# Mutating a nanobody against a Streptomyces RNase A-like domain

The target is an RNase A-like domain-containing protein from Streptomyces.

Target sequence: MDKHVGKTDAQLAQRLRDQADDNNNWPERRKPMTGGSSSFKDMPDAQRLTEHNLRSEQSEIDTWLATNPPEGKTQAFTSPAPHDEVSGRYVSKQPTPDPGSPGSTIPGTGYKDHGLDAKAVDVKNVKTILKCDSRLDPPYIIYTSMPAP

Starting nanobody, numbered sequentially along the chain: QVQLVESGGGLVQPGGSLRLSCAASGFTLSLYNMGWFRQDPGKEREFVAALAWFGGRTAYADSVKGRFTISRDNAKNTLYLQMNNPKPEDTAVYYCARGDFLSLSLTEEGYNYWGQGTQVTVSS

In silico complex, binder last:
């Protein structure tokens, strides 16, 4: 199920802890941690915002497919949500830059500094990751989709 | 509540054709990944075809590619499987299934809602 739908702020922070713990417990399989953890409010938002994101990025998707990407190759496509709306909640790994105060960060943000007490922020972009999959025509699947800073 | 109701099964001769229908209620069919599966008695369900919610993407099992076509009619909220040139090996119960909008799956684990099935028998 969608780790990016209907999650509470606490669950978003917990996801970053889970990723860190998995990397520590399995050092030979260590993966780079994501920059954050995010969630759409609910499934209707996830569908509506993902559709808008993919339609906005259609030209870029067509260009990517025309390069004949290898099987399993992923590509991210990011665009703003419609009408400057909030796409979802986001807990960052590092403190979140404050757009209203250049050079500063939003107090309380950053899993690295605050662990499970890290505060979430509203974000306004949507990021969808497509994966090349030759079993389909056109040859891609939607691997995941999430709100993004 | 989500319901999927298959119809159109029956007896067909090899080389003929048959169209299965899956009437969906409780959701808008075009917003979800949809699939057809089939099952012989005593065997696991086998993937037949999938239609993704976005981009017109389709997938087919190798054994049916070129013979079967998945499609939908959004106005009727109905999924179809057109079975051309059926073979005795295509005899099975056929199931319509709804998956998640995010990930298209070609295995039964990716589908959360299933119809009751409709029997297709291809005479030998």
């Amino acid at each position: 199920m969608d780790k990016h739908v209907g999650k509470t702020d606490a669950q978003l922070a917990q996801r970053l802890r889970d990723q860190a713990d998995d990397n520590n417990n399995w050092p030979e399989r260590r993966k780079p941690m994501t920059g954050g953890s995010s969630s759409f409010k609910d499934m209707p938002d996830a569908q509506r915002l993902t559709e808008h994101n993919l339609r906005s990025e259609q030209s870029e998707i067509d260009t990517w497919l025309a390069t004949n990407p290898p099987e399993g190759k992923t590509q991210a496509f990011t665009s703003p949500a419609p009408h400057d709306e909030v796409s979802g909640r986001y807990v960052s790994k590092q403190p979140t830059p404050d757009p209203g105060s250049p050079g500063s960060t939003i107090p309380g943000t950053g899993y690295k500094d605050h662990g499970l007490d890290a505060k979430a922020v509203d974000v306004k972009n949507v990021k969808t990751i497509l994966k090349c999959d030759s079993r389909l025509d056109p040859p891609y699947i939607i691997y995941t989709s999430m709100p993004a800073p | 509540q989500v319901q999927l109701v298959e119809s159109g099964g029956g007896l067909v001769q090899p080389g003929g054709s048959l169209r299965l229908s899956c009437a969906a209620s409780g959701f808008t069919l075009s917003l979800y990944n949809m699939g057809w599966f089939r099952q012989d008695p005593g065997k696991e369900r086998e993937f037949v075809a999938a239609l993704a919610w976005f981009g017109g993407r389709t997938a087919y099992a190798d054994s049916v590619k070129g013979r079967f076509t998945i499609s939908r009619d959004n106005a009727k909220n109905t999924l179809y499987l057109q079975m051309n040139n059926p073979k005795p090996e295509d005899t099975a119960v056929y199931y319509c299934a709804r998956g998640d909008f995010l990930s298209l799956s070609l295995t039964e684990e990716g589908y959360n809602y299933w119809g009751q099935g409709t029997q297709v028998t291809v005479s030998s």

All structures and binding outcomes here are computer predictions, with nothing measured in the lab.

## CDR2 and CDR3 beside the target's loop

Q: What does G56->K/L104->Y do to the starting nanobody?

A: It ranks far worse. The binder's G56, in CDR2, grazes target D137 and P138, while its L104, in CDR3, rests on target L136. Both replacements add bulk and may crowd this loop, but the mutant has no reliable pose to show which matters.

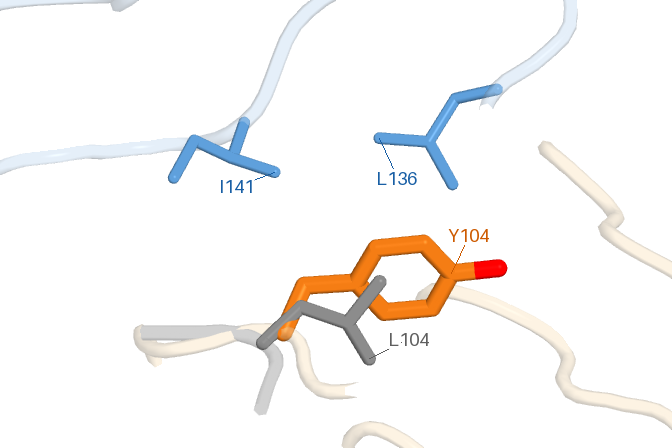
L104->Y near target L136 and I141, with the old side chain gray, the new one orange and target residues blue. Here and below, any dashes link polar atoms that lie close in one sampled model; the text goes by what most predictions agree on, which may be fewer bonds.

Q: How does R57->M/L102->S fare?

A: It is predicted to bind much more weakly. The binder's R57 lies across target L136, D137, P138 and Y140, hydrogen bonding to the backbone of Y140, and its L102 brushes target D2, I142 and S145. Methionine cannot make that bond and serine is less hydrophobic than leucine, but without a dependable pose the cause stays open.

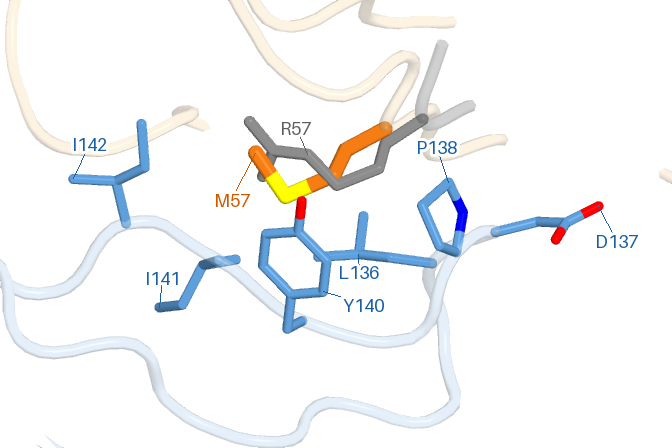
R57->M beside target L136, D137, P138 and Y140.

Q: What about G56->V alone?

A: It ranks worse. Valine skims target D137 and P138 just as glycine does, but the backbone hydrogen bond between binder T58 and target D137 disappears. Glycine may allow a CDR2 shape that residues with side chains adopt less easily.

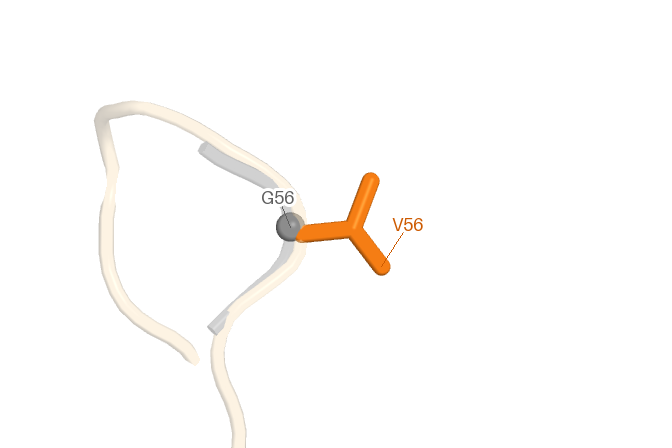
G56->V, with no target residue close enough to draw.

Q: Where does A52->G/R57->V, both in CDR2, leave the design?

A: It is predicted to bind more tightly and becomes the current lead. Binder position 52 has no steady target contact before or after. V57 gives up arginine's hydrogen bond and its contact with target D137, but keeps target L136, P138 and Y140, a largely nonpolar patch that plausibly suits valine. Binder S103 also gains a hydrogen bond to the backbone of target I142. Neither mutation can be credited alone.

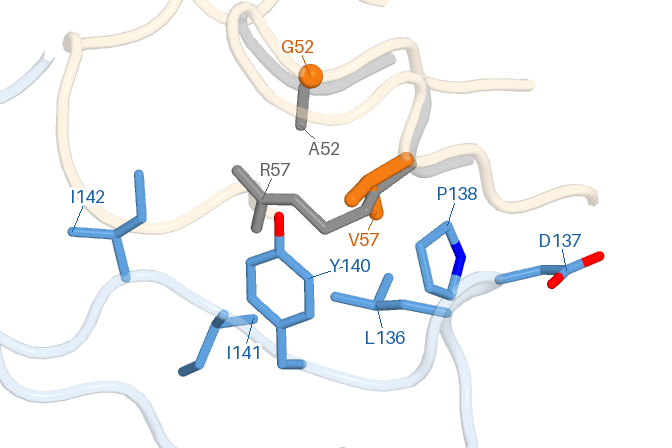
A52->G/R57->V, with target L136, P138, Y140 and I142.

## CDR1 and CDR2 along the target's helix

Q: What happens with L31->K in CDR1?

A: It ranks better and is carried forward in the current lead. The binder's backbone hydrogen bond to target Q47 remains, and lysine adds a salt bridge to target E51, a charge pairing that leucine cannot offer and a likely reason for the gain. In CDR3, F101 and L102 now reach target M1, and L102 also settles against target I142.

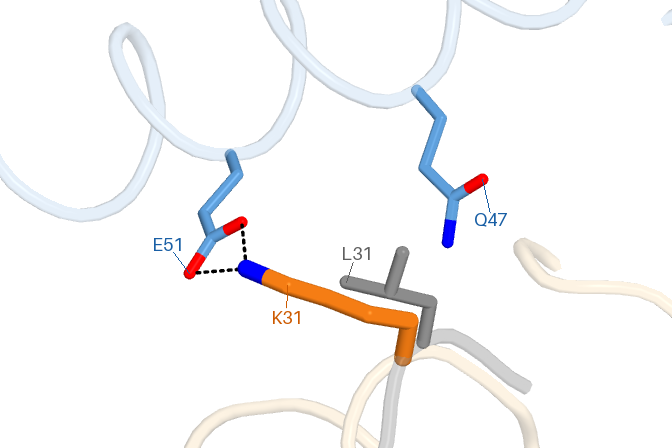
L31->K beside target Q47 and E51.

Q: How does the current lead respond to W53->Y/T58->Y?

A: Its predicted binding gets much worse. The binder's W53 spans target E51, L54 and I142, whereas the smaller tyrosine meets Q47 and I142. Binder Y58 keeps the backbone bond to target D137 and adds packing and another hydrogen bond there, yet binder F101 loses target M43, A46 and Q47. Poorer coverage of the helix may outweigh the additions.

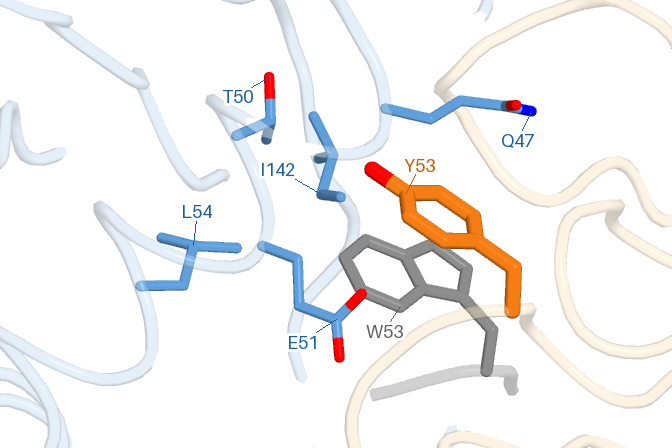
W53->Y among target Q47, T50, E51, L54 and I142.

Q: And Y32->R/S103->D, in CDR1 and CDR3?

A: This pair ranks far worse. Binder position 32 stays peripheral, with tyrosine brushing target Q47 and arginine brushing M43 too. Binder D103 leans on target I141 but lacks serine's hydrogen bond to the I142 backbone. Putting a carboxylate by a nonpolar side chain in place of a hydroxyl donor is plausibly costly. Binder V57 also loses target Y140.

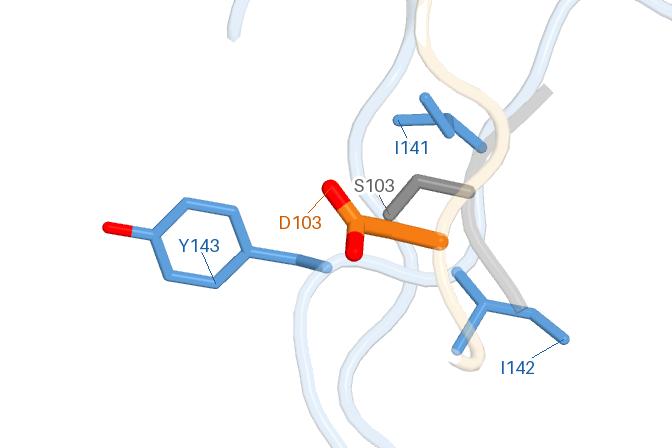
S103->D beside target I141, I142 and Y143.

Q: What comes of F54->R/L106->Y?

A: The design is predicted to bind much more weakly. The binder's F54 lies against target L54, R55 and Q58, and its L106 against target R135. An arginine might be repelled by target R55, but the mutant cannot be placed with confidence, and the tyrosine could also be responsible.

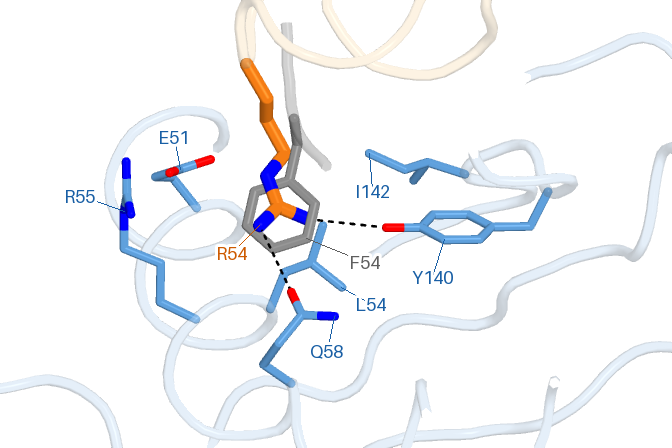
F54->R near target E51, L54, R55 and Q58.

## The edge of CDR2 and the CDR3 loop

Q: What is the effect of G56->A/T58->S?

A: It ranks worse than the current lead. The binder keeps both its light touch on target D137 and P138 and its backbone bond to D137, so the contacts do not explain the drop. It fits a preference for glycine at 56, though serine may contribute.

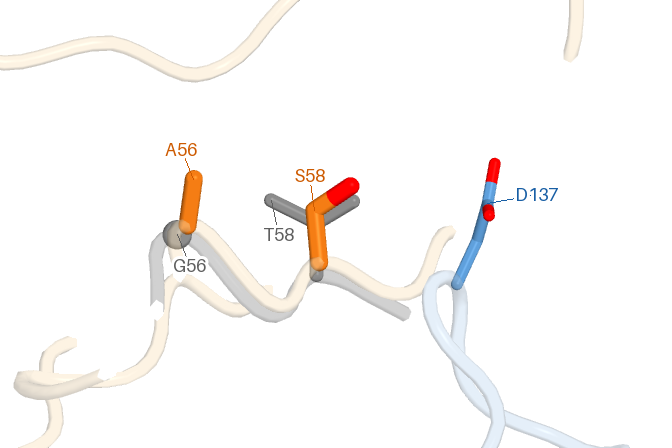
G56->A/T58->S beside target D137.

Q: How does F101->I do in CDR3?

A: It is predicted to bind worse. The binder's phenylalanine reaches target M1, M43, A46 and Q47, while isoleucine keeps only M43 and Q47. Binder K31 gains packing against target Q47, but that may not make up for the surface left uncovered.

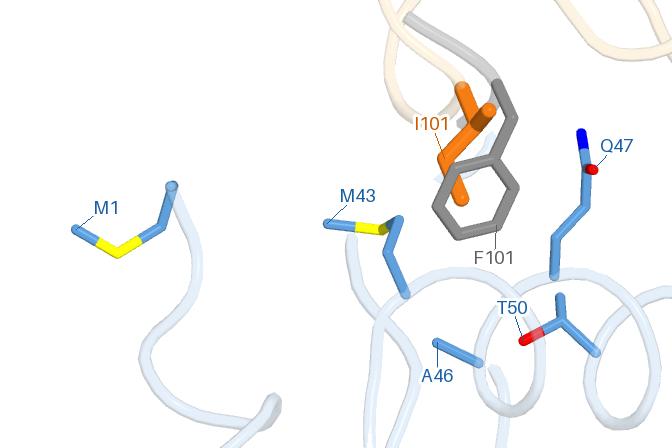
F101->I among target M1, M43, A46, Q47 and T50.

Q: What about its neighbor, D100->N?

A: It ranks about the same, so the current lead stays. Neither binder residue makes steady contact with the target, which may be why removing the charge matters little. Binder S103 gains a backbone-to-backbone bond with target I142, while binder F101 and L102 lose target M1, and L102 loses I142.

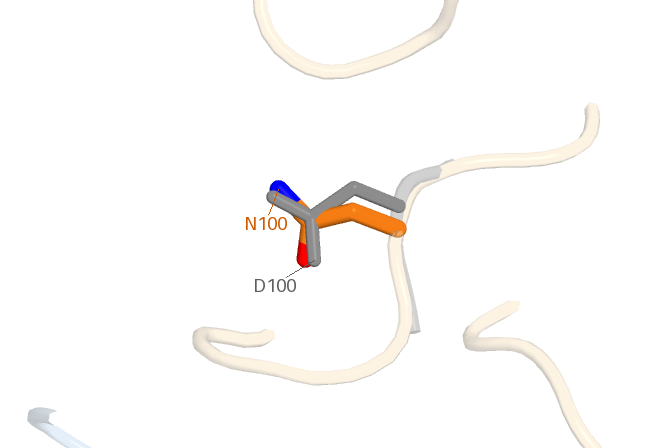
D100->N, with no target residue within drawing range.

Q: What does Y32->S/L106->M bring?

A: Predicted binding is essentially unchanged, and the pair is not kept. Binder S32 grazes target Q47 as tyrosine does, suggesting the ring is dispensable. Binder M106 keeps leucine's contact with target R135 and adds L136, so a flexible nonpolar chain seems tolerated. Meanwhile, binder F101 and L102 lose target M1.

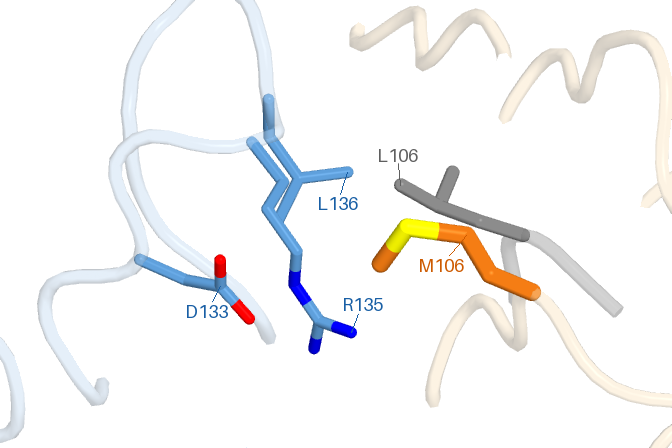
L106->M near target D133, R135 and L136.

## CDR2 and CDR3 across the helix and loop

Q: How does F54->L/L106->I turn out?

A: It ranks far worse, and no trustworthy pose emerges. Both mutations keep the binder hydrophobic, so shape may be the issue. Leucine lacks the flat ring that lies on target L54, R55 and Q58, and isoleucine branches closer to the backbone than the leucine facing target R135. Either could be at fault.

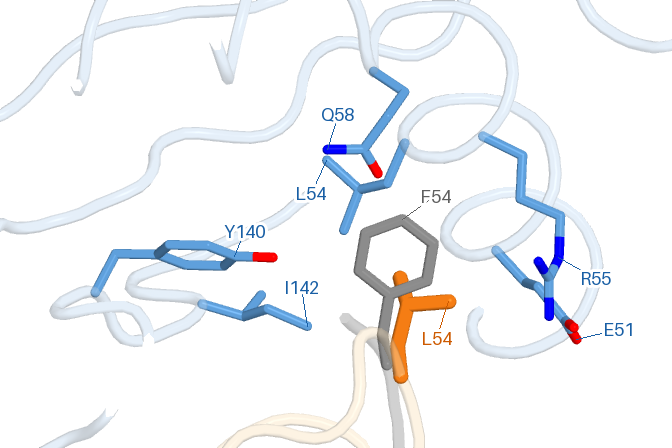
F54->L near target E51, L54, R55 and Q58.

Q: What happens with W53->E?

A: The design is predicted to bind far more weakly, with no credible placement on the target. The binder loses the large ring covering target E51, L54 and I142, and glutamate would bring a negative charge near E51. Together with the tyrosine variant, this suggests the site favors tryptophan's broad surface.

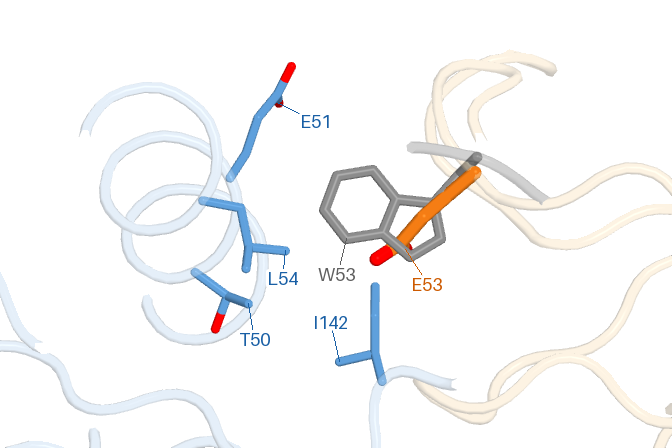
W53->E, with the variant laid onto the earlier design's pose, near target T50, E51, L54 and I142.

Q: And V57->T/A59->R in CDR2?

A: It ranks much worse. The binder's more polar T57 keeps target L136 but loses P138 and Y140. Binder A59 only skims target R135 and L136, whereas R59 presses against both and puts its positive charge close to that of R135. Lost packing and repulsion are both plausible causes.

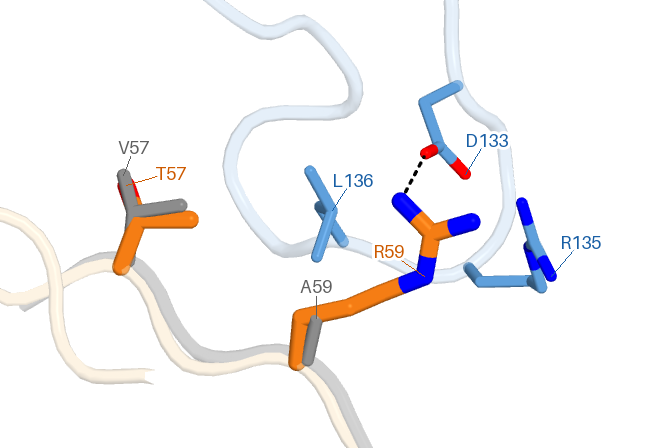
V57->T/A59->R near target D133, R135 and L136, with the old binder laid onto the new pose.

Q: What does D100->N/F101->D do?

A: It is predicted to bind more tightly and becomes the current lead. Binder N100 now brushes target M43, while D101 keeps only target M1 of phenylalanine's partners. Binder L102 leaves target I142 and T144 for M43, and binder K31 and W53 gain packing against target Q47, though W53 loses target L54.

Since D100->N alone is neutral, F101->D probably drives the gain, at least alongside N100. Its own contacts do not explain this. Aspartate may let L102 take over the helix surface, a shift not seen with isoleucine.

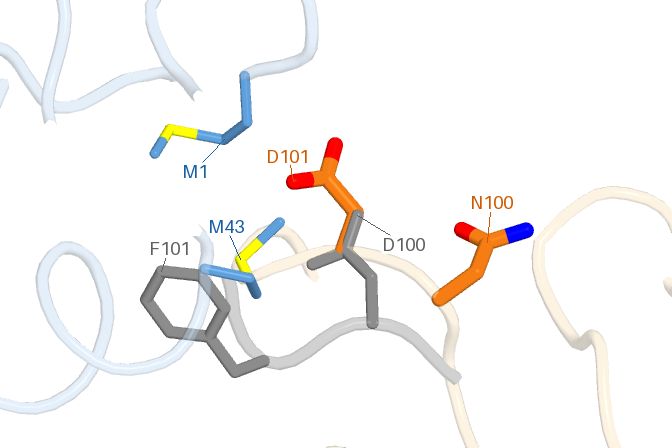
D100->N/F101->D near target M1 and M43, with the old binder laid onto the new pose.

## The whole interface

The best design carries L31->K/A52->G/R57->V/D100->N/F101->D. It ranks far better than the start, and its predicted interface is confident.

Final sequence: QVQLVESGGGLVQPGGSLRLSCAASGFTLSKYNMGWFRQDPGKEREFVAALGWFGGVTAYADSVKGRFTISRDNAKNTLYLQMNNPKPEDTAVYYCARGNDLSLSLTEEGYNYWGQGTQVTVSS

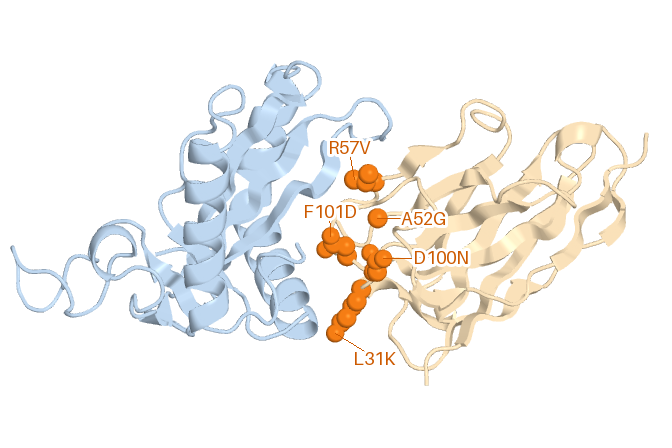
The final complex, with the target pale blue, the binder pale orange and side chains that differ from the start as orange spheres.

What does this target want from a binder? Along its helix, the predictions favor broad nonpolar coverage. Binder W53 covers target Q47, T50 and E51 and reaches I142, binder F54 lies on target L54 and R55, and binder L102 covers target M1, M43, A46, Q47 and T50. Aspartate is favored at binder 101, paired with N100. Lysine is favored at binder 31, although in the final model it rests on target Q47 without the salt bridge to E51.

At the target's loop and strands, the predictions favor compact side chains and hydrogen bonds to the backbone. Binder V57, introduced with G52, sits on target L136, P138 and Y140. Binder T58 bonds to target D137, and binder S103 to target I142 and Y143. Leucine or methionine suits binder 106, against target R135.

The predictions argue against replacing binder W53 or G56. With less certainty, because these mutations come in pairs, they also disfavor losing the ring at binder 54, a polar residue at 57, aspartate at 103, and a positive charge at 59 beside target R135.